The target is an antibiotic biosynthesis monooxygenase from Bacteroidota.

Target sequence: MKISWKWGAGLLLTVLSLNVHAQDANLKKLPSNQTSSFAVPDNSVTIIAWTQIKAGSEERVAKATRIMTDKIRKNEPGSLIFEAHQGSIAPGTIIFYEVFRDQAAFEIHKNSAHVKEWFQAIEGLTTTPMNVNLVNNFDTYTKK

Starting minibinder: EEFMTPDEAIRYLLRRNTRYSRELLILAIELIAAGRDFYFYRDDDGTWRLLPPEDGTTYTLDR

All structures and binding effects described here are predicted by computation, not measured.

## Design 1

Binder N17, in a loop, packs against target V40 and hydrogen-bonds to T46 and N137. Binder R19 grazes target S36 and S37. What do N17H and R19H do to predicted affinity?

They raise it, making this the best design so far. The binder shifts, and H17 keeps V40 and T46, loses N137 and packs against target F38. H17 and H19 form backbone-to-backbone hydrogen bonds with target F38 and S36, respectively. Pairing with this target loop may explain the gain, though neither substitution is tested alone.

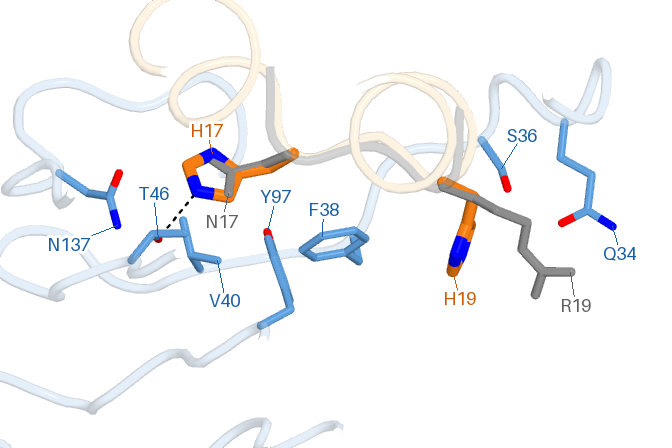
N17H and R19H near target S36, F38, V40 and T46, with the old binder overlaid on the new pose, old side chains gray, new ones orange and target residues blue. Here and below, any dashes link polar atoms that lie close in one sampled model; the text follows the consensus of the predictions, so the two can differ.

## Design 2

Binder Y20 rests against target P31, and binder A34 brushes target A90. After Y20F and A34K, is the binder predicted to bind more or less avidly?

Much less avidly, it seems, and no reliable pose emerges. Losing the tyrosine hydroxyl or crowding a long lysine against the target could matter, but the contacts do not settle it.

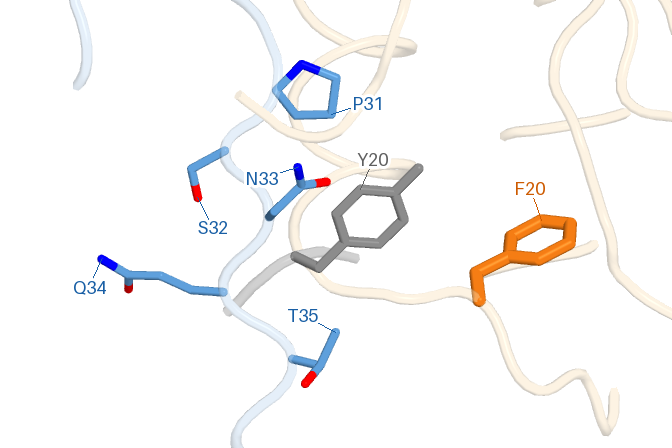
Y20F overlaid on the earlier pose, near target P31 to T35.

## Design 3

Binder R15 lightly touches target V135, while binder A33 packs against target T93. How do R15V and A33L affect affinity?

Predicted affinity falls sharply. The binder sits differently, with V15 making no lasting contact and L33 meeting target W50. Leucine may be too bulky for alanine's place, although R15V could also contribute.

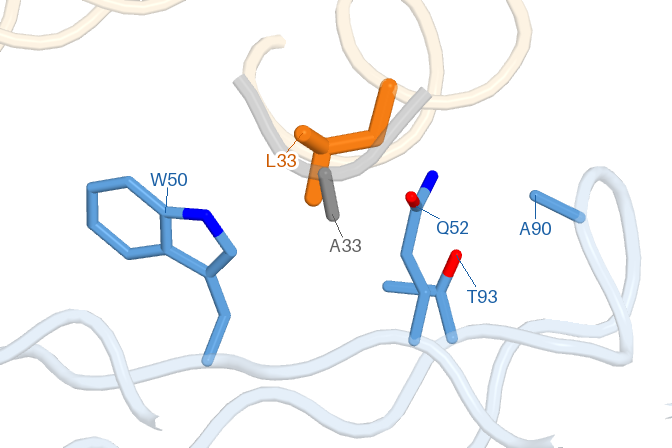
A33L with target W50, Q52, A90 and T93.

## Design 4

Binder L14, on the first helix, nestles among target strand residues T46, I47, I48, N133, L134 and V135. Binder L27 skims target L27 and I89, and binder E54 has no regular partner. What do L14Q, L27S and E54Q do to affinity?

They lower it greatly in the prediction, which cannot place the binder with confidence. L14Q is the likeliest cause, since it brings a polar amide to a largely hydrophobic patch.

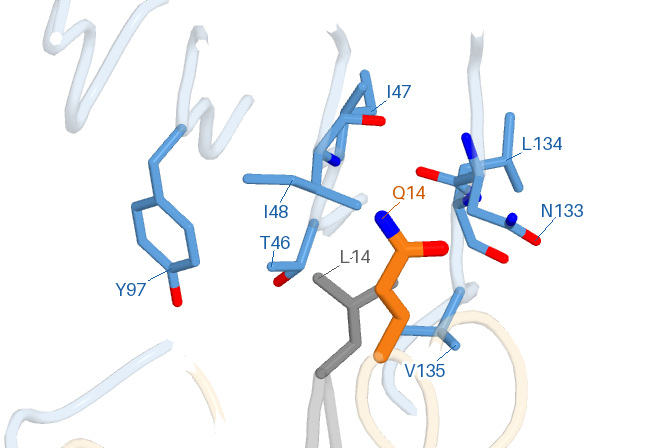
L14Q overlaid on the earlier pose, near target T46 to I48 and N133 to V135.

## Design 5

Binder D7 hydrogen-bonds to target N133, L14 fills the patch around target I48 and V135, and Y20 lies against target P31. After D7T, L14E and Y20R, is binding more or less avid?

Less avid, the model suggests. In a shifted pose, E14 touches target I48 and V135 and hydrogen-bonds to N133, but binder T7 and I10 lose N133, and R20 only grazes target Q34. The new bond probably cannot repay the lost packing and the cost of partly burying a charge.

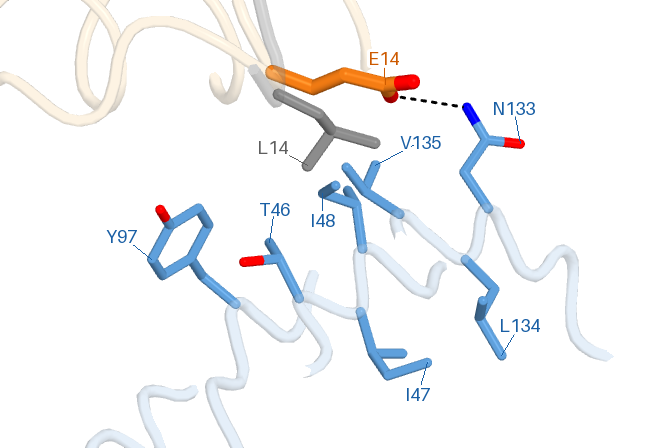
L14E with target I48, N133, V135 and their neighbors.

## Design 6

Binder H17 engages target F38, V40 and T46, and binder L25 packs against target I48 and Y97. Binder P53 has no consistent contact. What is the effect of H17R, L25I and P53I?

Computed affinity drops steeply, and the pose changes. R17 hydrogen-bonds to target T46 and N137 but gives up F38 and V40, while neither new isoleucine holds the target. Isoleucine branches closer to the backbone than leucine and may fit poorly at position 25, though the loss at 17 could matter as much.

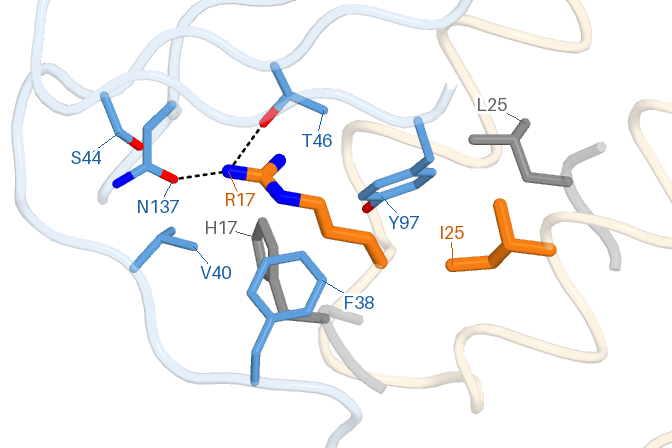
H17R and L25I near target F38, V40, T46, Y97 and N137, with the old binder overlaid.

## Design 7

Binder D7 bonds to target N133, L14 covers the patch around target I48, and H17 pairs with the backbone of target F38. What do D7Q, L14S and H17W do to affinity?

They are predicted to lower it severely, leaving no dependable pose. Serine is probably too small and polar to replace leucine, and tryptophan may crowd the loop contact.

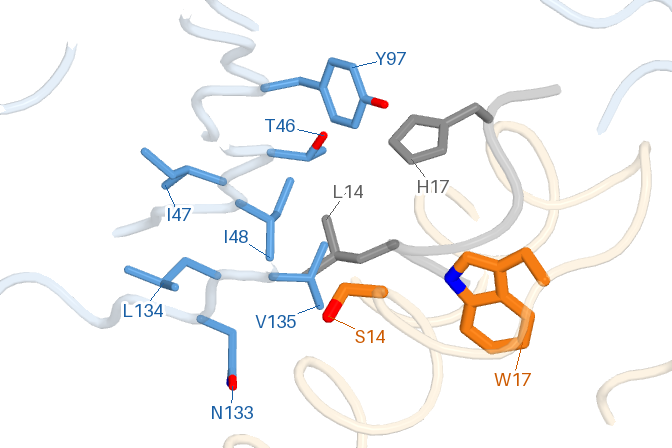
H17W and L14S overlaid on the earlier pose, near target T46, I48 and V135.

## Design 8

Binder E30, on the second helix, packs against target G87 and I89 and hydrogen-bonds to the backbone of S88, I89 and A90. Binder R42 and R63 lack stable contacts. After E30D, R42K and R63N, is binding more or less avid?

Apparently neither: predicted binding is about the same, so the substitutions are not kept. D30 retains the backbone bonds and adds packing against target S88, and N63 meets target T35. Binder R15, A33 and A34 also gain contacts, without a net benefit. The shorter carboxylate seems able to serve the same loop.

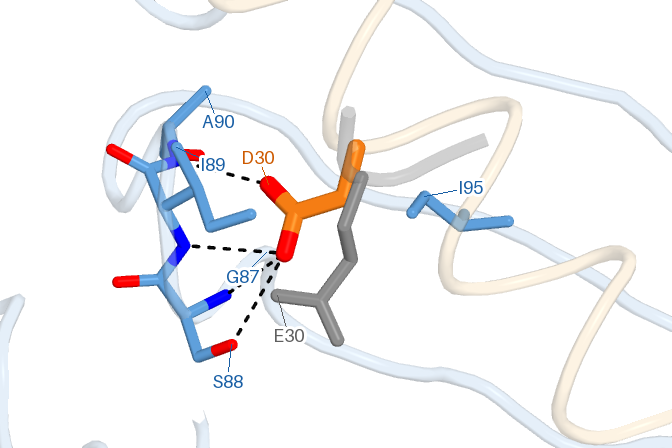
E30D with target G87 to A90 and I95.

## Design 9

Binder E30 grips the backbone of target S88 to A90, whereas binder A9 and Y39 have no persistent contacts. How do A9G, E30D and Y39E affect affinity?

Predicted affinity increases, and this becomes the best design so far. The pose shifts, and D30 again holds the loop. Binder R15 packs against target V135, A34 against I89, and A33 forms a backbone hydrogen bond to target Q52. These contacts also appear in design 8 without a gain, so they do not explain the result. G9 or E39, both still without contacts, may help indirectly.

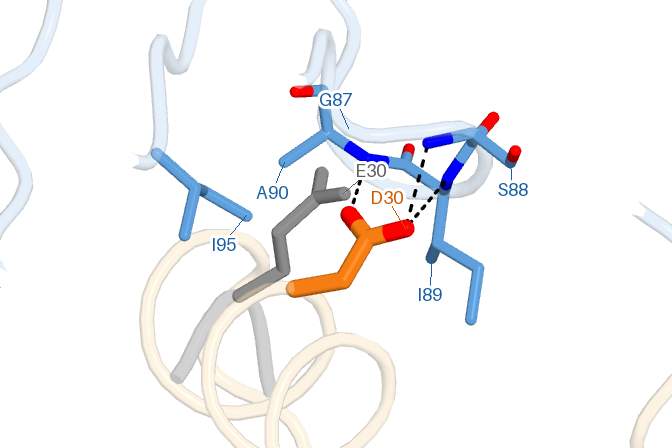
E30D near target G87 to A90, with the old binder overlaid.

## Design 10

Binder R22 forms a salt bridge with target E83 and packs against Y97. Binder R36 just reaches target I89. What do R22H and R36K do to affinity?

They lower it sharply in the model. H22 keeps Y97 but offers E83 only a hydrogen bond, and K36 loses contact. As the binder shifts, its H17 gains target N137 and its I26 gains I95, while L14 loses I47. Shorter and mostly uncharged, histidine is probably a poor partner for the glutamate.

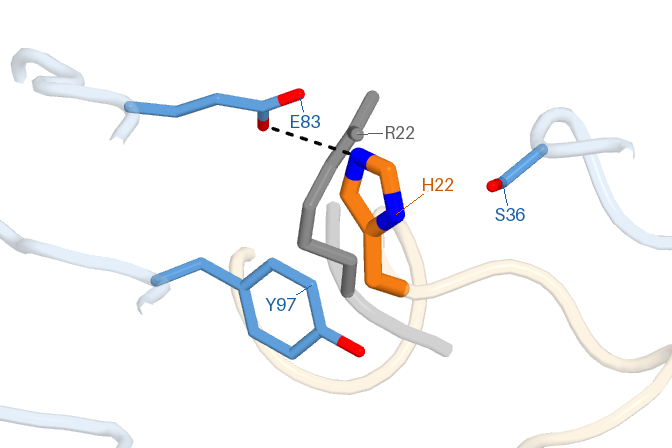
R22H with target S36, E83 and Y97.

## Design 11

Binder L14 sits in the patch around target I48 and V135, and binder I26 packs against target H85. After L14A and I26E, is binding more or less avid?

Far less avid, by prediction, with no trustworthy pose. Alanine likely leaves a gap, and glutamate puts a charge where a hydrophobic side chain lay. Either could be responsible.

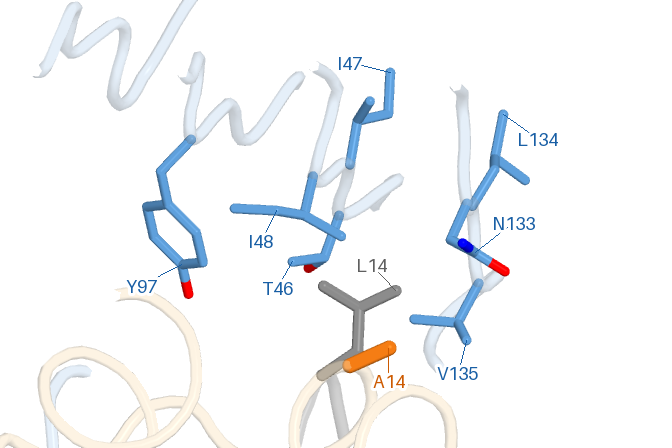
L14A overlaid on the earlier pose, near target T46 to I48 and N133 to V135.

## Design 12

Binder I29 packs against target I48, W50 and I95. Binder Y20 now only brushes target Q34, and E54 has no regular partner. What is the effect of Y20G, I29V and E54K?

Modelled affinity decreases. In a shifted pose, V29 keeps the same partners, G20 pairs with the backbone of target Q34, binder H19 gains target F38, and K54 stays free. The contacts give no clear cause, but valine may fill its space less well, and glycine may loosen the helix.

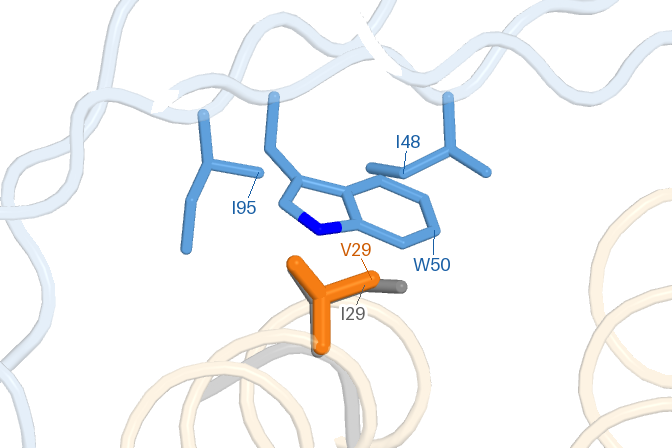
I29V near target I48, W50 and I95, with the old binder overlaid.

## Design 13

Binder T18 lies against target S36 and S37, R22 pairs with target E83 and rests on Y97, and E2 makes no lasting contact. What do E2I, T18D and R22K do to affinity?

They greatly lower predicted affinity. The binder shifts, D18 leaves the serines and barely reaches target F138, and I2 stays free. K22 keeps both the salt bridge and Y97, so charge there is not enough. The loss may come from T18D or from giving up arginine's broad, flat guanidinium group.

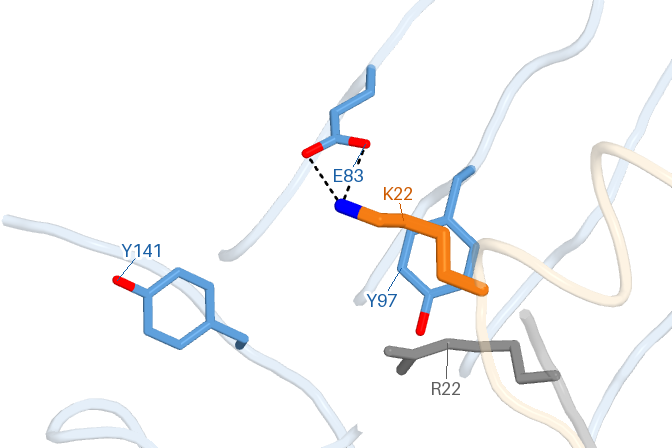
R22K near target E83, Y97 and Y141, with the old binder overlaid.

## Design 14

Binder D30 hydrogen-bonds to the backbone of target S88 to A90, while binder E23 has no consistent contact. After E23W and D30L, is binding more or less avid?

Much less avid, the prediction indicates, and the pose is uncertain. Unlike aspartate or glutamate, leucine cannot accept side-chain hydrogen bonds, a plausible cause, though the bulky W23 may contribute.

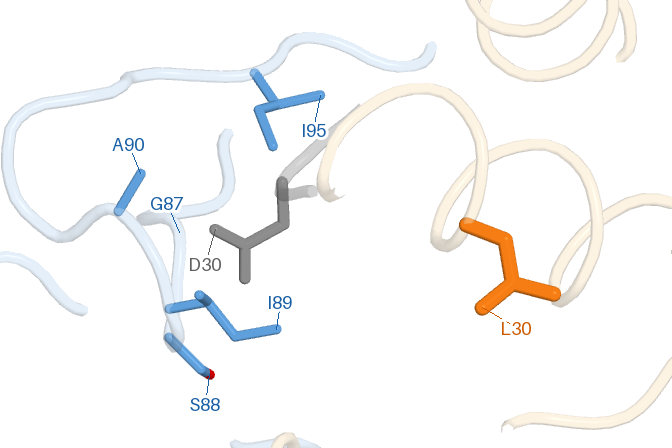
D30L overlaid on the earlier pose, near target G87 to A90.

## Design 15

Binder R11 skims target N133 to V135, L14 packs against those residues and T46 to I48, and R63 has no stable partner. How do R11N, L14W and R63I affect affinity?

Computed affinity falls a long way. W14 loses target T46 and I47, and neither N11 nor I63 holds the target. The binder shifts: its Y20 gains target Q34, but I10 loses N133 and H17 loses F38. Tryptophan may be too large, suggesting that position 14 needs shape as well as hydrophobicity.

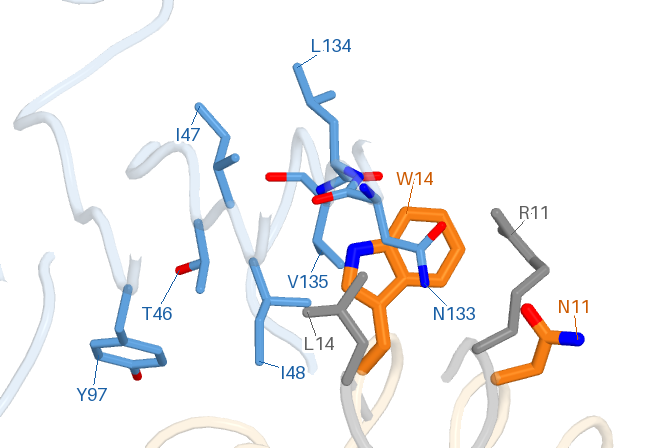
L14W and R11N with target T46 to I48 and N133 to V135.

## Design 16

Binder I10 packs against target N133, L27 grazes target I89, and I29 sits against target I48, W50 and I95. What do I10V, L27V and I29R do to affinity?

They are expected to lower it drastically, and no convincing pose is found. I29R is the main suspect, placing a long, charged side chain on a hydrophobic surface.

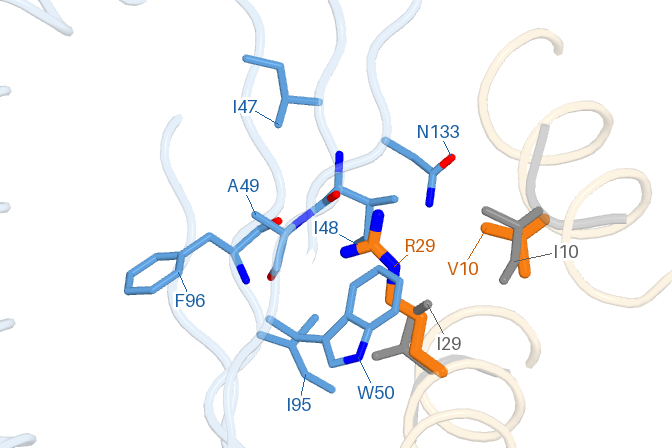
I29R and I10V overlaid on the earlier pose, near target I48, W50, I95 and N133.

## Design 17

Binder R11 lightly touches target N133 to V135, while binder L24 and T60 lack steady contacts. After R11Q, L24V and T60E, is binding more or less avid?

More avid, according to the model, and all three are kept. Q11 hydrogen-bonds to the backbone of target L134, V24 grazes target L30, and E60 stays free. Binder H19 gains target F38, and binder Y20 and Y59 pack against L30. Glutamine may reach a backbone partner that the shorter asparagine misses, although its contribution is not isolated.

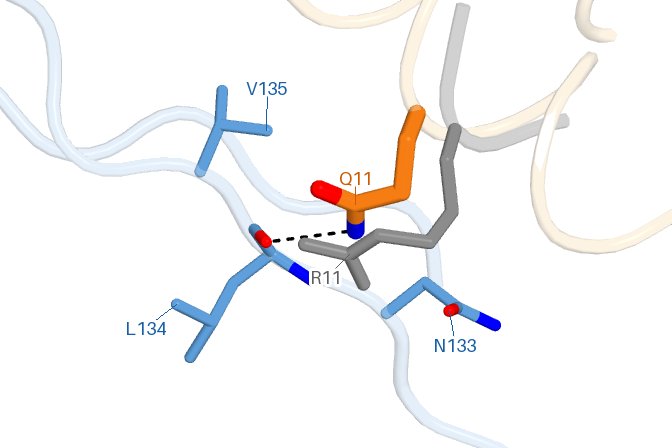
R11Q with target N133, L134 and V135.

## What the target wants

Design 17 is the best overall, with a confidently modelled interface and far better predicted binding than the start. It carries N17H, R19H, A9G, E30D, Y39E, R11Q, L24V and T60E.

Final minibinder: EEFMTPDEGIQYLLRRHTHYSREVLILAIDLIAAGRDFEFYRDDDGTWRLLPPEDGTTYELDR

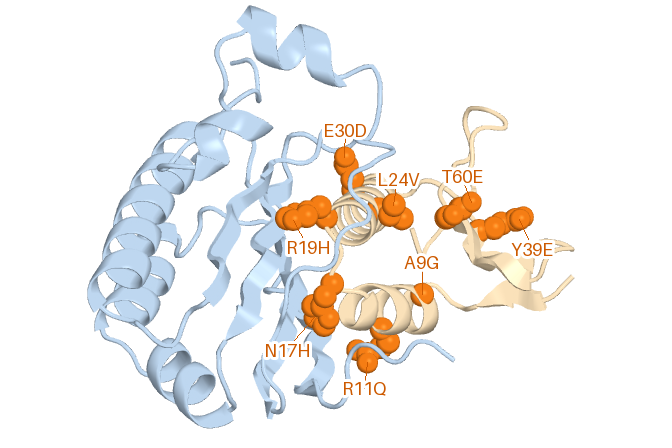
The final complex, with the target pale blue, the binder pale orange and side chains that differ from the start as orange spheres.

Because substitutions come in groups, each position's preference is an inference. The predictions favor medium-sized hydrophobic binder residues on the target's strands: L14 around I48 and V135, L25 against I48 and Y97, I26 against H85, and I29 against I48, W50 and I95. Around these, they favor binder R22 opposite target E83, a carboxylate at 30 for the backbone of target S88 to A90, and Q11 for the backbone of L134. Along the target's loop from L30 to V40, they favor binder H17, T18, H19 and Y20.

The predictions argue against smaller, larger or polar replacements for binder L14, charges at 26 or 29, bulkier residues at 17, 33 or 34, and losing either the arginine at 22 or the carboxylate at 30.